Fitting a minibinder to a ParB family partition protein

How do you cover a greasy surface that has charges scattered around it? Our target, a ParB/RepB/Spo0J family partition protein, presents nonpolar side chains on helices and loops, mixed with acids, bases and exposed backbone. Burying the nonpolar parts is favorable, but any polar group buried with them needs a partner to replace the water it loses.

Here is the target: MEEIKSIRISELKDFKNHPFHVQQDIELCALMKSIEDEGVIVPLLVRPNPDGEGYEVIAGHRRKADAGWAGLAEVPAVIRELDDDQAIVAMVDSVRP

And here is our starting binder, 93 residues long: NELLEEVEKLYDKKPDSPETIKIMIKILKEAIKILDNPKKAVKVLKEILKLRYPYIFDPEEIEFYGNILEKKPKLLKKAIKVLIKILEEELNN

Co-folded model of the target and the binder:
């Protein structure tokens, strides 16, 4: 079983430096309010950054953006050592509770 | 063709019901048989993820990963098999 850890948002990078476009809309504003009140409940899935320091987000890019906008310094995350192909398959596996 | 029509029928059903989950598994098993048409197989995977887990993934995440999987049929097969296993576990709980 994988352990949930608290990771600083400043250490998180988007997967493959892809600019995931997270727009502010009514649903995002509601999520942001929930995060301000309760924090991030569903942990992100991340891996050690293969190209440097910190971590690369595999799943949860919207939650990362919302947490940053809500002013949180850290988010809950599961860290897995995965190569590129493993990370893509693990994205599907991340729907498990 | 017929597989995508079966996916369209799922929109009228409750996505967390055992009946719907059984149909999703059947559709995913058929998608494994058409990996030589990766666009259709990826479309099946993406639509089922959107239907069953709408609050887990951003739509942009699904599209980004789908585009990668379209070009990697062995990896696409593995991703579909992982989802089948997850759905089968949900039926057995």
């Amino acid at each position: 079983m994988e352990e949930i850890k608290s990771i600083r948002i400043s250490e998180l990078k988007d997967f493959k430096n892809h600019p995931f476009h997270v727009q502010q809309d009514i649903e995002l504003c509601a999520l942001m309010k929930s995060i301000e009140d309760e924090g991030v409940i569903v942990p992100l899935l991340v891996r050690p950054n293969p190209d440097g320091e910190g971590y690369e987000v595999i799943a949860g890019h919207r939650r990362k953006a919302d947490a940053g906008w809500a002013g949180l310094a850290e988010v809950p995350a599961v860290i897995r050592e995965l190569d590129d192909d493993q990370a893509i398959v693990a994205m599907v596996d991340s729907v498990r509770p | 063709n017929e597989l995508l029509e079966e996916v369209e029928k799922l929109y009228d059903k409750k996505p967390d019901s055992p009946e719907t989950i059984k149909i999703m598994i059947k559709i995913l098993k058929e998608a494994i048989k058409i990996l030589d048409n990766p666009k259709k197989a990826v479309k099946v995977l993406k639509e089922i993820l959107k239907l069953r887990y709408p609050y887990i993934f951003d739509p942009e995440e699904i599209e980004f990963y789908g585009n990668i999987l379209e070009k990697k049929p062995k990896l696409l097969k593995k991703a579909i098999k992982v989802l089948i296993k997850i759905l089968e576990e949900e039926l057995n709980n």

Every structure and outcome here is computed, with binding judged from predicted complexes rather than measured. Mutations are always in the binder, and each trial builds on the best design so far.

1. Swap in E61R/L83A/I86D and the binder ends up far weaker in the prediction. Beforehand, binder E61 rests on target F20 and hydrogen-bonds to H61 and nearby backbone. Binder I86 lies against target D93, V95 and R96, while binder L83 only grazes V92. The variant cannot be placed reliably, so we have no new contacts to read. Reversing one charge and putting another beside an acid and a valine could each be costly.

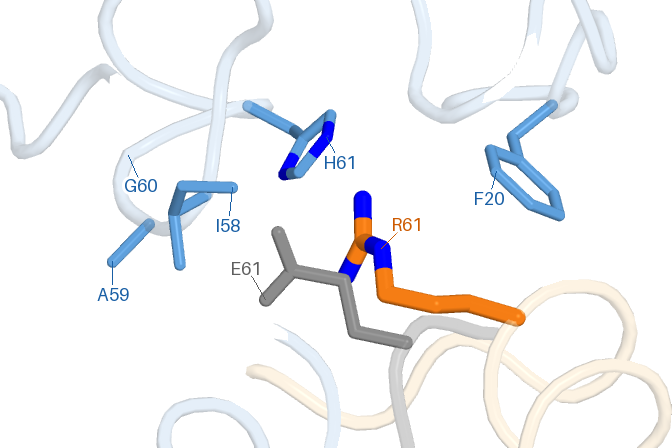
E61R near target F20, G60 and H61, with the old side chain gray, the new one orange and target residues blue. Throughout, dashed lines are the polar contacts of just the one model drawn; the text counts only contacts that most of the models share.

2. The predicted consequence of K72E/L83R is greatly weakened binding, again without a dependable model of the complex. Binder K72 starts in a salt bridge with target D85, so glutamate would turn attraction into repulsion. Arginine at 83 would bring a charge toward the target's nonpolar V92. Either could be responsible.

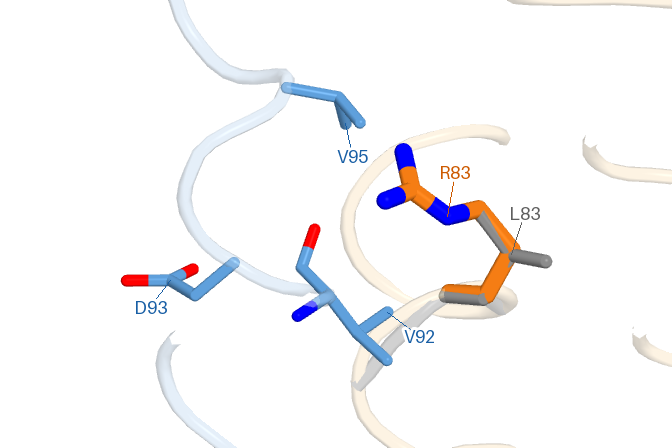
L83R laid onto the earlier design's pose, near target V92, D93 and V95.

3. With F64Y/Y65R, predicted binding comes out weaker than for the starting design. The new tyrosine at 64 keeps target F15 and H18 but loses F20. Arginine at 65 still reaches target F15 and M91, but gives up I88 and the hydrogen bond to the I58 backbone. A charged side chain probably suits this greasy patch poorly.

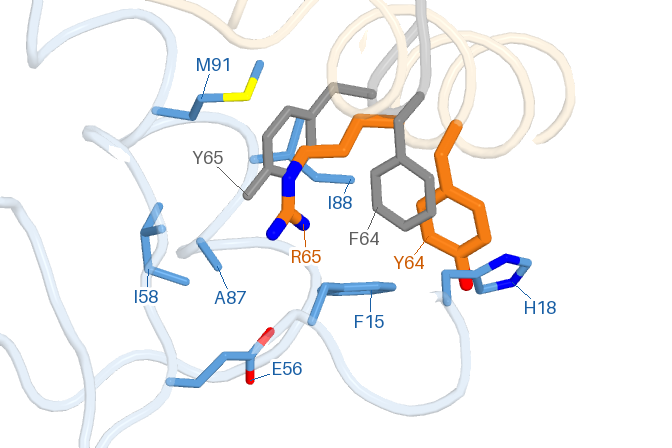
Y65R and F64Y, with target F15, H18, I58, I88 and M91.

4. Relative to the best design so far, E61G/Y65F makes a poorer predicted binder. Glycine has no side chain to maintain glutamate's hydrogen bonds, and phenylalanine lacks the hydroxyl to bond to target I58, settling against I88 and V92. The whole binder shifts: its I56 and F57 move toward the target's P19 to H21 stretch, and its F64 leaves F15 and H18. I suspect the lost hydrogen bonds help set the binder's position.

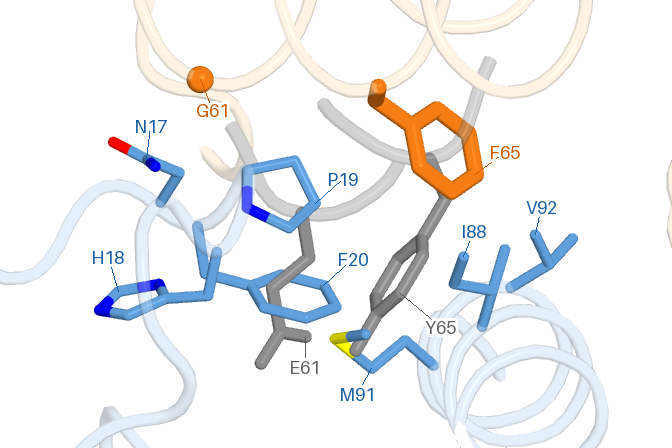
Y65F and E61G, with target H18, P19, F20, I88 and V92.

5. As for I27L/I56Y/F64Y, predicted binding is essentially unaffected. Binder position 27 makes no lasting contact either way. Tyrosine at 56 keeps target V95 and adds V42 and a backbone hydrogen bond to R63, yet the set brings no net gain. Tyrosine at 64 retains target F15, H18 and F20, which points toward Y65R as the trouble in trial 3. We keep the starting design.

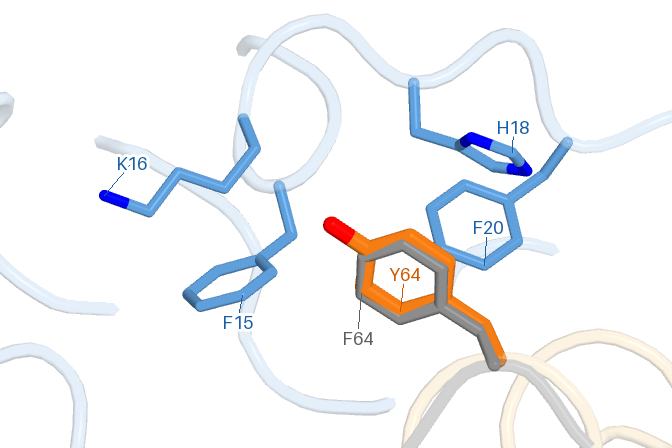
F64Y, with target F15, K16, H18 and F20.

6. The E61D/E89D variant shows poorer predicted binding. Both acids become one carbon shorter. Binder D89 preserves the salt bridge to target R96. Binder D61 hydrogen-bonds to target H18, H61 and the G60 backbone, but no longer lies on F20, and binder F64 slips off that ring too. Position 61 may need length as well as polarity.

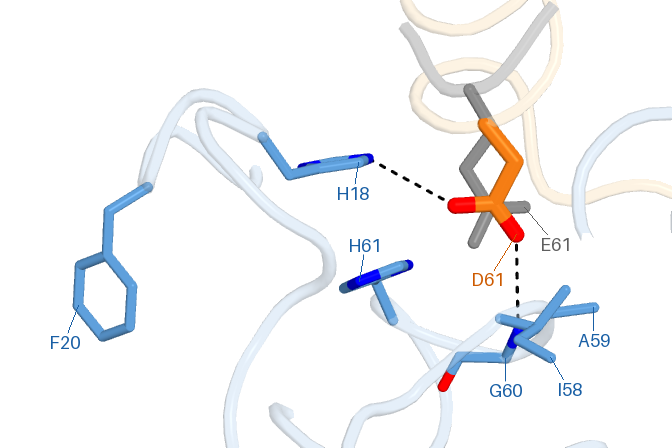
E61D, with target H18, F20, G60 and H61.

7. Swap in Y65M/L75R and we get a weaker predicted binder, with no trustworthy placement on the target. Methionine removes the ring and hydroxyl that meet target F15, I88, M91 and the I58 backbone. Arginine replaces a leucine lying across target D85, I88 and V89. It might pair with the aspartate, but would put charge against the nonpolar neighbors. We cannot separate the effects.

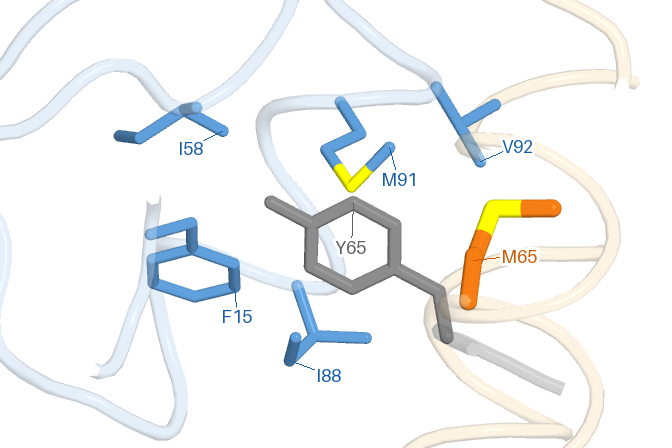
Y65M, with target F15, I58, I88 and M91.

8. The predicted consequence of V42A/Y65I is strengthened binding, and both mutations carry forward. Binder position 42 has no stable contact before or after. Of tyrosine's partners, I65 keeps just target M91, so the I58 hydrogen bond is dispensable here. Meanwhile, binder Y55 gains a backbone hydrogen bond to target R62, and binder D58 meets V22 and bonds to the Q23 backbone. Perhaps a compact, branched side chain lets the neighboring loop settle, although V42A could contribute from within the binder.

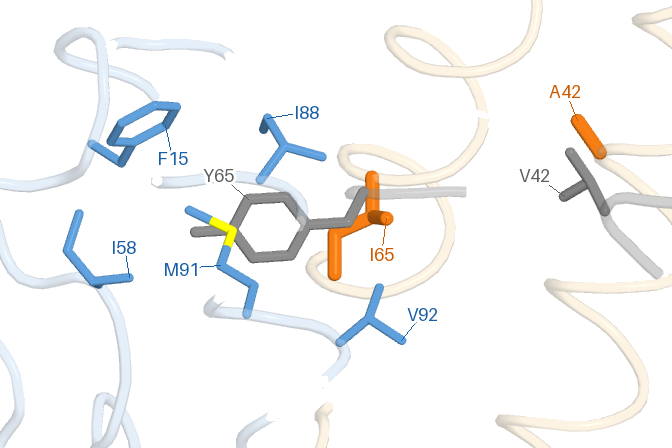
Y65I and V42A, with target F15, I58, I88, M91 and V92.

9. With E60D/L87N, predicted binding comes out stronger than for the best design so far, so we keep both. Binder D60 loses glutamate's hydrogen bond to the target H21 side chain, but holds its backbone and rests on both F20 and H21. Binder Y55 picks up target D25 and binder D58 picks up H21, while binder E61 sits less closely against H61. The shorter acid may fit this target loop more snugly. Position 87 stays clear of the target.

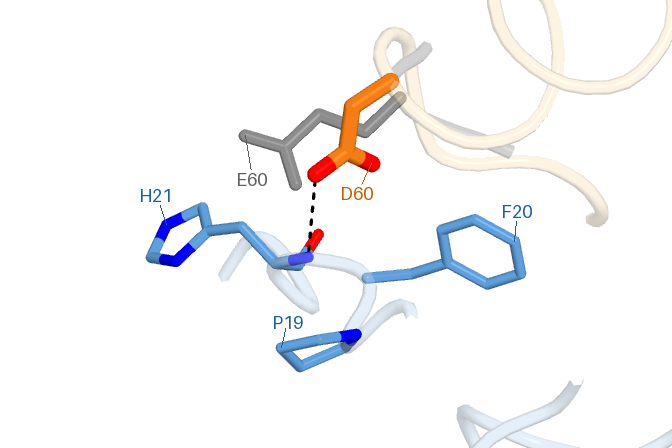
E60D, with target P19, F20 and H21.

10. Relative to the best design so far, I56K/F64V/A79I makes a poorer predicted binder. Binder K56 still touches target V95, but valine at 64 falls short of F20. Binder I79 reaches target I88, V89 and V92, where alanine merely brushed V92. That sounds attractive, yet binder L69, L75 and V82 lose their contacts with I88, V89 and D93, respectively. The added bulk may prop the surfaces apart.

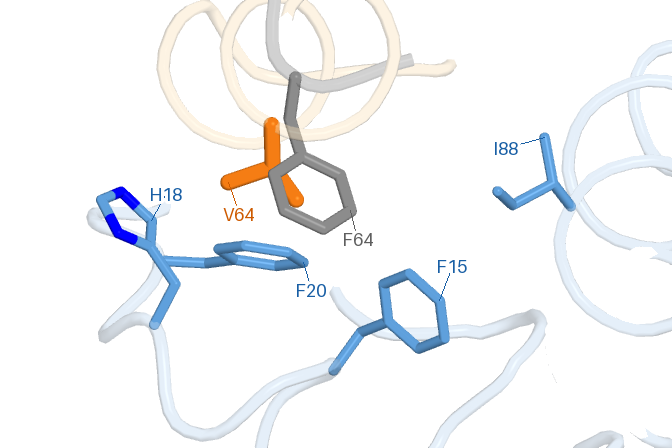
F64V, with target F15, H18, F20 and I88.

11. When we try M24I/F57I/F64Y, predicted binding improves, and all three stay. Binder position 24 remains out of contact. Isoleucine at 57 gives up target M91 but keeps V95, which binder L49 now joins as binder I86 leaves it. Binder Y64 covers the same F15, H18 and F20 as phenylalanine. Some contacts with target F20 and H21 fade, and binder D58 nears the like-charged D25, so the contacts do not clearly explain the gain.

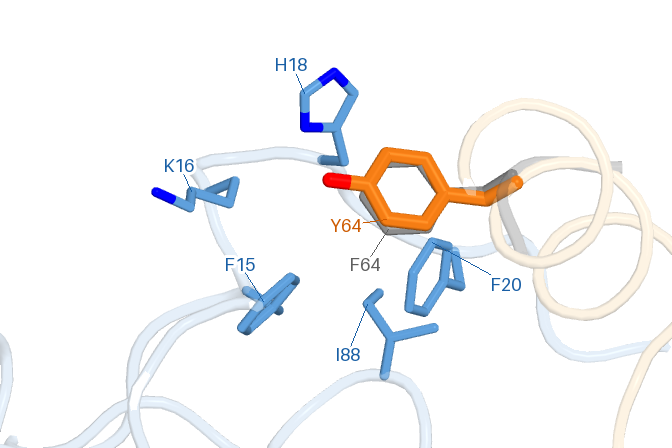
F64Y, with target F15, H18, F20 and I88.

12. The L49Y/I57Y variant shows far poorer predicted binding. Both original side chains sit on target V95. Binder Y49 keeps it, adds V92 and hydrogen-bonds to that residue's backbone. Binder Y57 moves to target F20 and bonds to S94 and the M91 backbone. But binder D58 loses target V22 and Q23. These bulky rings probably gain their bonds by displacing the binder's loop.

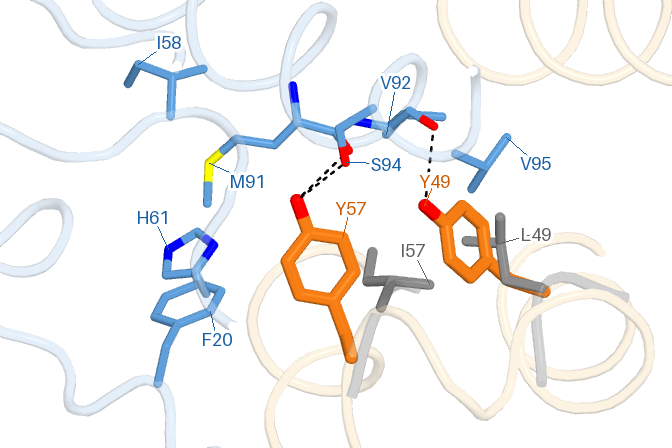
I57Y and L49Y, with target F20, M91, V92, S94 and V95.

13. Swap in I56N/D58Y/Y64M and the binder is predicted to end up weaker. Binder N56 stays on target V95 and adds a bond to its backbone. Binder Y58 lies against target V22 and R62, but forfeits aspartate's salt bridge to R62 and hydrogen bond to Q23. Binder M64 trades target H18 for M91, and binder Y55 loses D25 and R62. Relieving the repulsion from D25 apparently does not repay these losses.

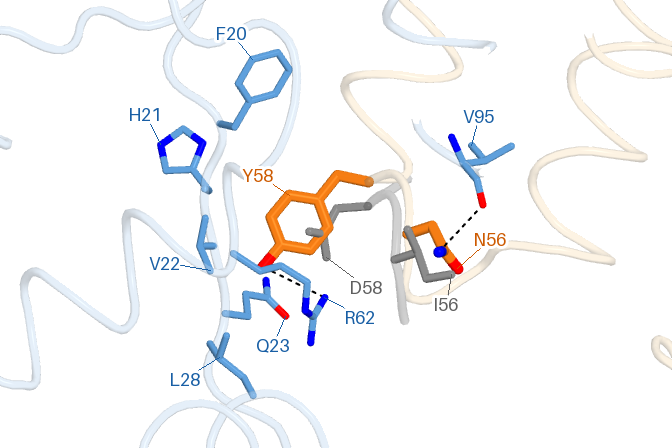
D58Y and I56N, with target V22, Q23, R62 and V95.

14. The predicted consequence of I56Y/D60E is greatly weakened binding. Tyrosine at 56 keeps target V95 and adds P97. The longer acid at 60 loses its hold on the target H21 backbone and only skims H18 and H21. Binder L49, Y55 and D58 also lose V95, D25 and V22, respectively. Together with trial 9, this hints that aspartate fits better, though I56Y, tolerated in trial 5, may behave differently in this background.

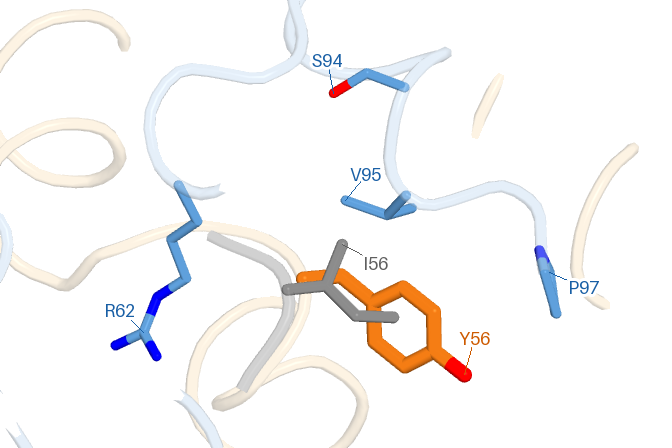
I56Y, with target R62, S94, V95 and P97.

15. With E61Q/I86V/E89Y, predicted binding comes out stronger than for the best design so far, and the set carries forward. Binder Q61 keeps target F20 and the hydrogen bond to H61, adding M91 and a bond to the I58 backbone. Glutamine has glutamate's reach, but can donate hydrogen bonds and is easier to bury, which plausibly helps. Binder V86 keeps target R96 but drops D93, and Y89 gives up the R96 salt bridge. Elsewhere, binder D60, Y64 and V82 gain target F20, I88 and V89, respectively.

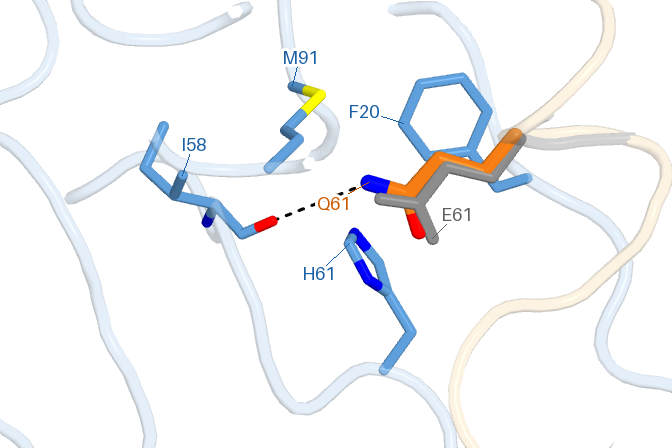
E61Q, with target F20, I58, H61 and M91.

16. Relative to the best design so far, Y55F/E90D makes a poorer predicted binder. Binder F55 keeps tyrosine's contacts with target D25 and E27 and its backbone bond to R62. The shorter D90 no longer reaches target P97, and binder Y64 and V82 lose I88 and V89. Tyrosine's hydroxyl may suit its acidic neighbors, but we cannot tell which mutation matters.

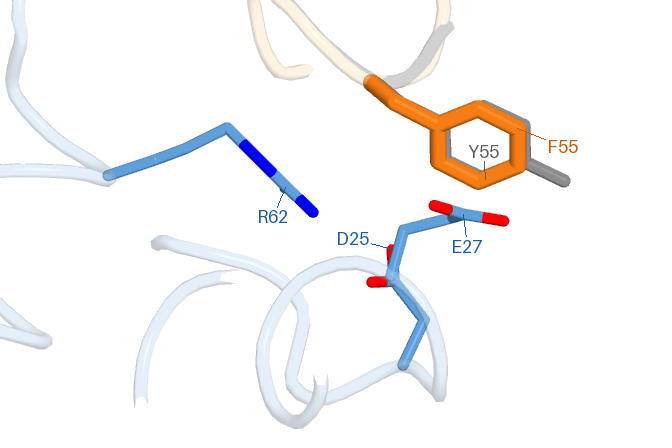
Y55F, with target D25, E27 and R62.

The best design overall comes from trial 15 and combines M24I/V42A/F57I/E60D/E61Q/F64Y/Y65I/I86V/L87N/E89Y. It is predicted to bind far better than the start, with a confidently modelled interface.

Here is its sequence: NELLEEVEKLYDKKPDSPETIKIIIKILKEAIKILDNPKKAAKVLKEILKLRYPYIIDPDQIEYIGNILEKKPKLLKKAIKVLIKVNEYELNN

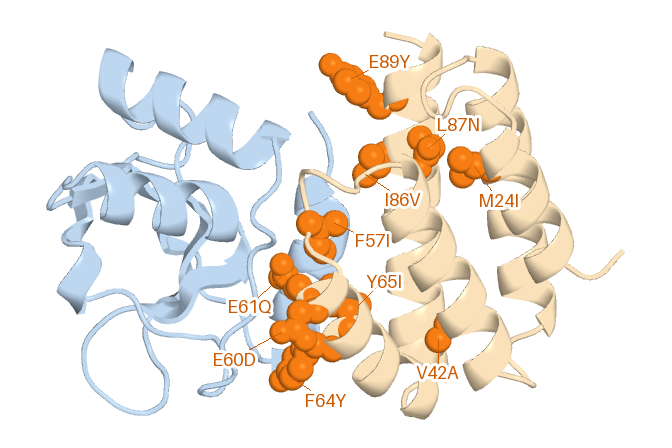
The whole final complex, with the target pale blue, the binder pale orange and side chains that differ from the start as orange spheres.

So what does this target want? Mutations came in groups, so these preferences are inferences. The predictions favor aliphatic side chains at binder 49, 56 and 57 around target V95, an isoleucine at 65 against M91 and V92, and I68, L69, L75 and V82 along target I88 and V89. Binder 64 does best with an aromatic ring spanning target F15, H18 and F20.

For polar contacts, the predictions favor aspartate at binder 58 for target R62 and the Q23 backbone, aspartate at 60 for the H21 backbone, and glutamine at 61 for H61 and the I58 backbone. They also support keeping binder Y55 beside target D25 and E27, and K72 opposite D85. The salt bridge from binder 89 appears expendable.

Finally, the predictions argue against charges facing the nonpolar patch, shortening binder 61 or 64, and adding bulk at 79 or at 49 and 57 together. They favor judging each mutation by the whole interface, because a side chain can gain contacts while its neighbors lose theirs.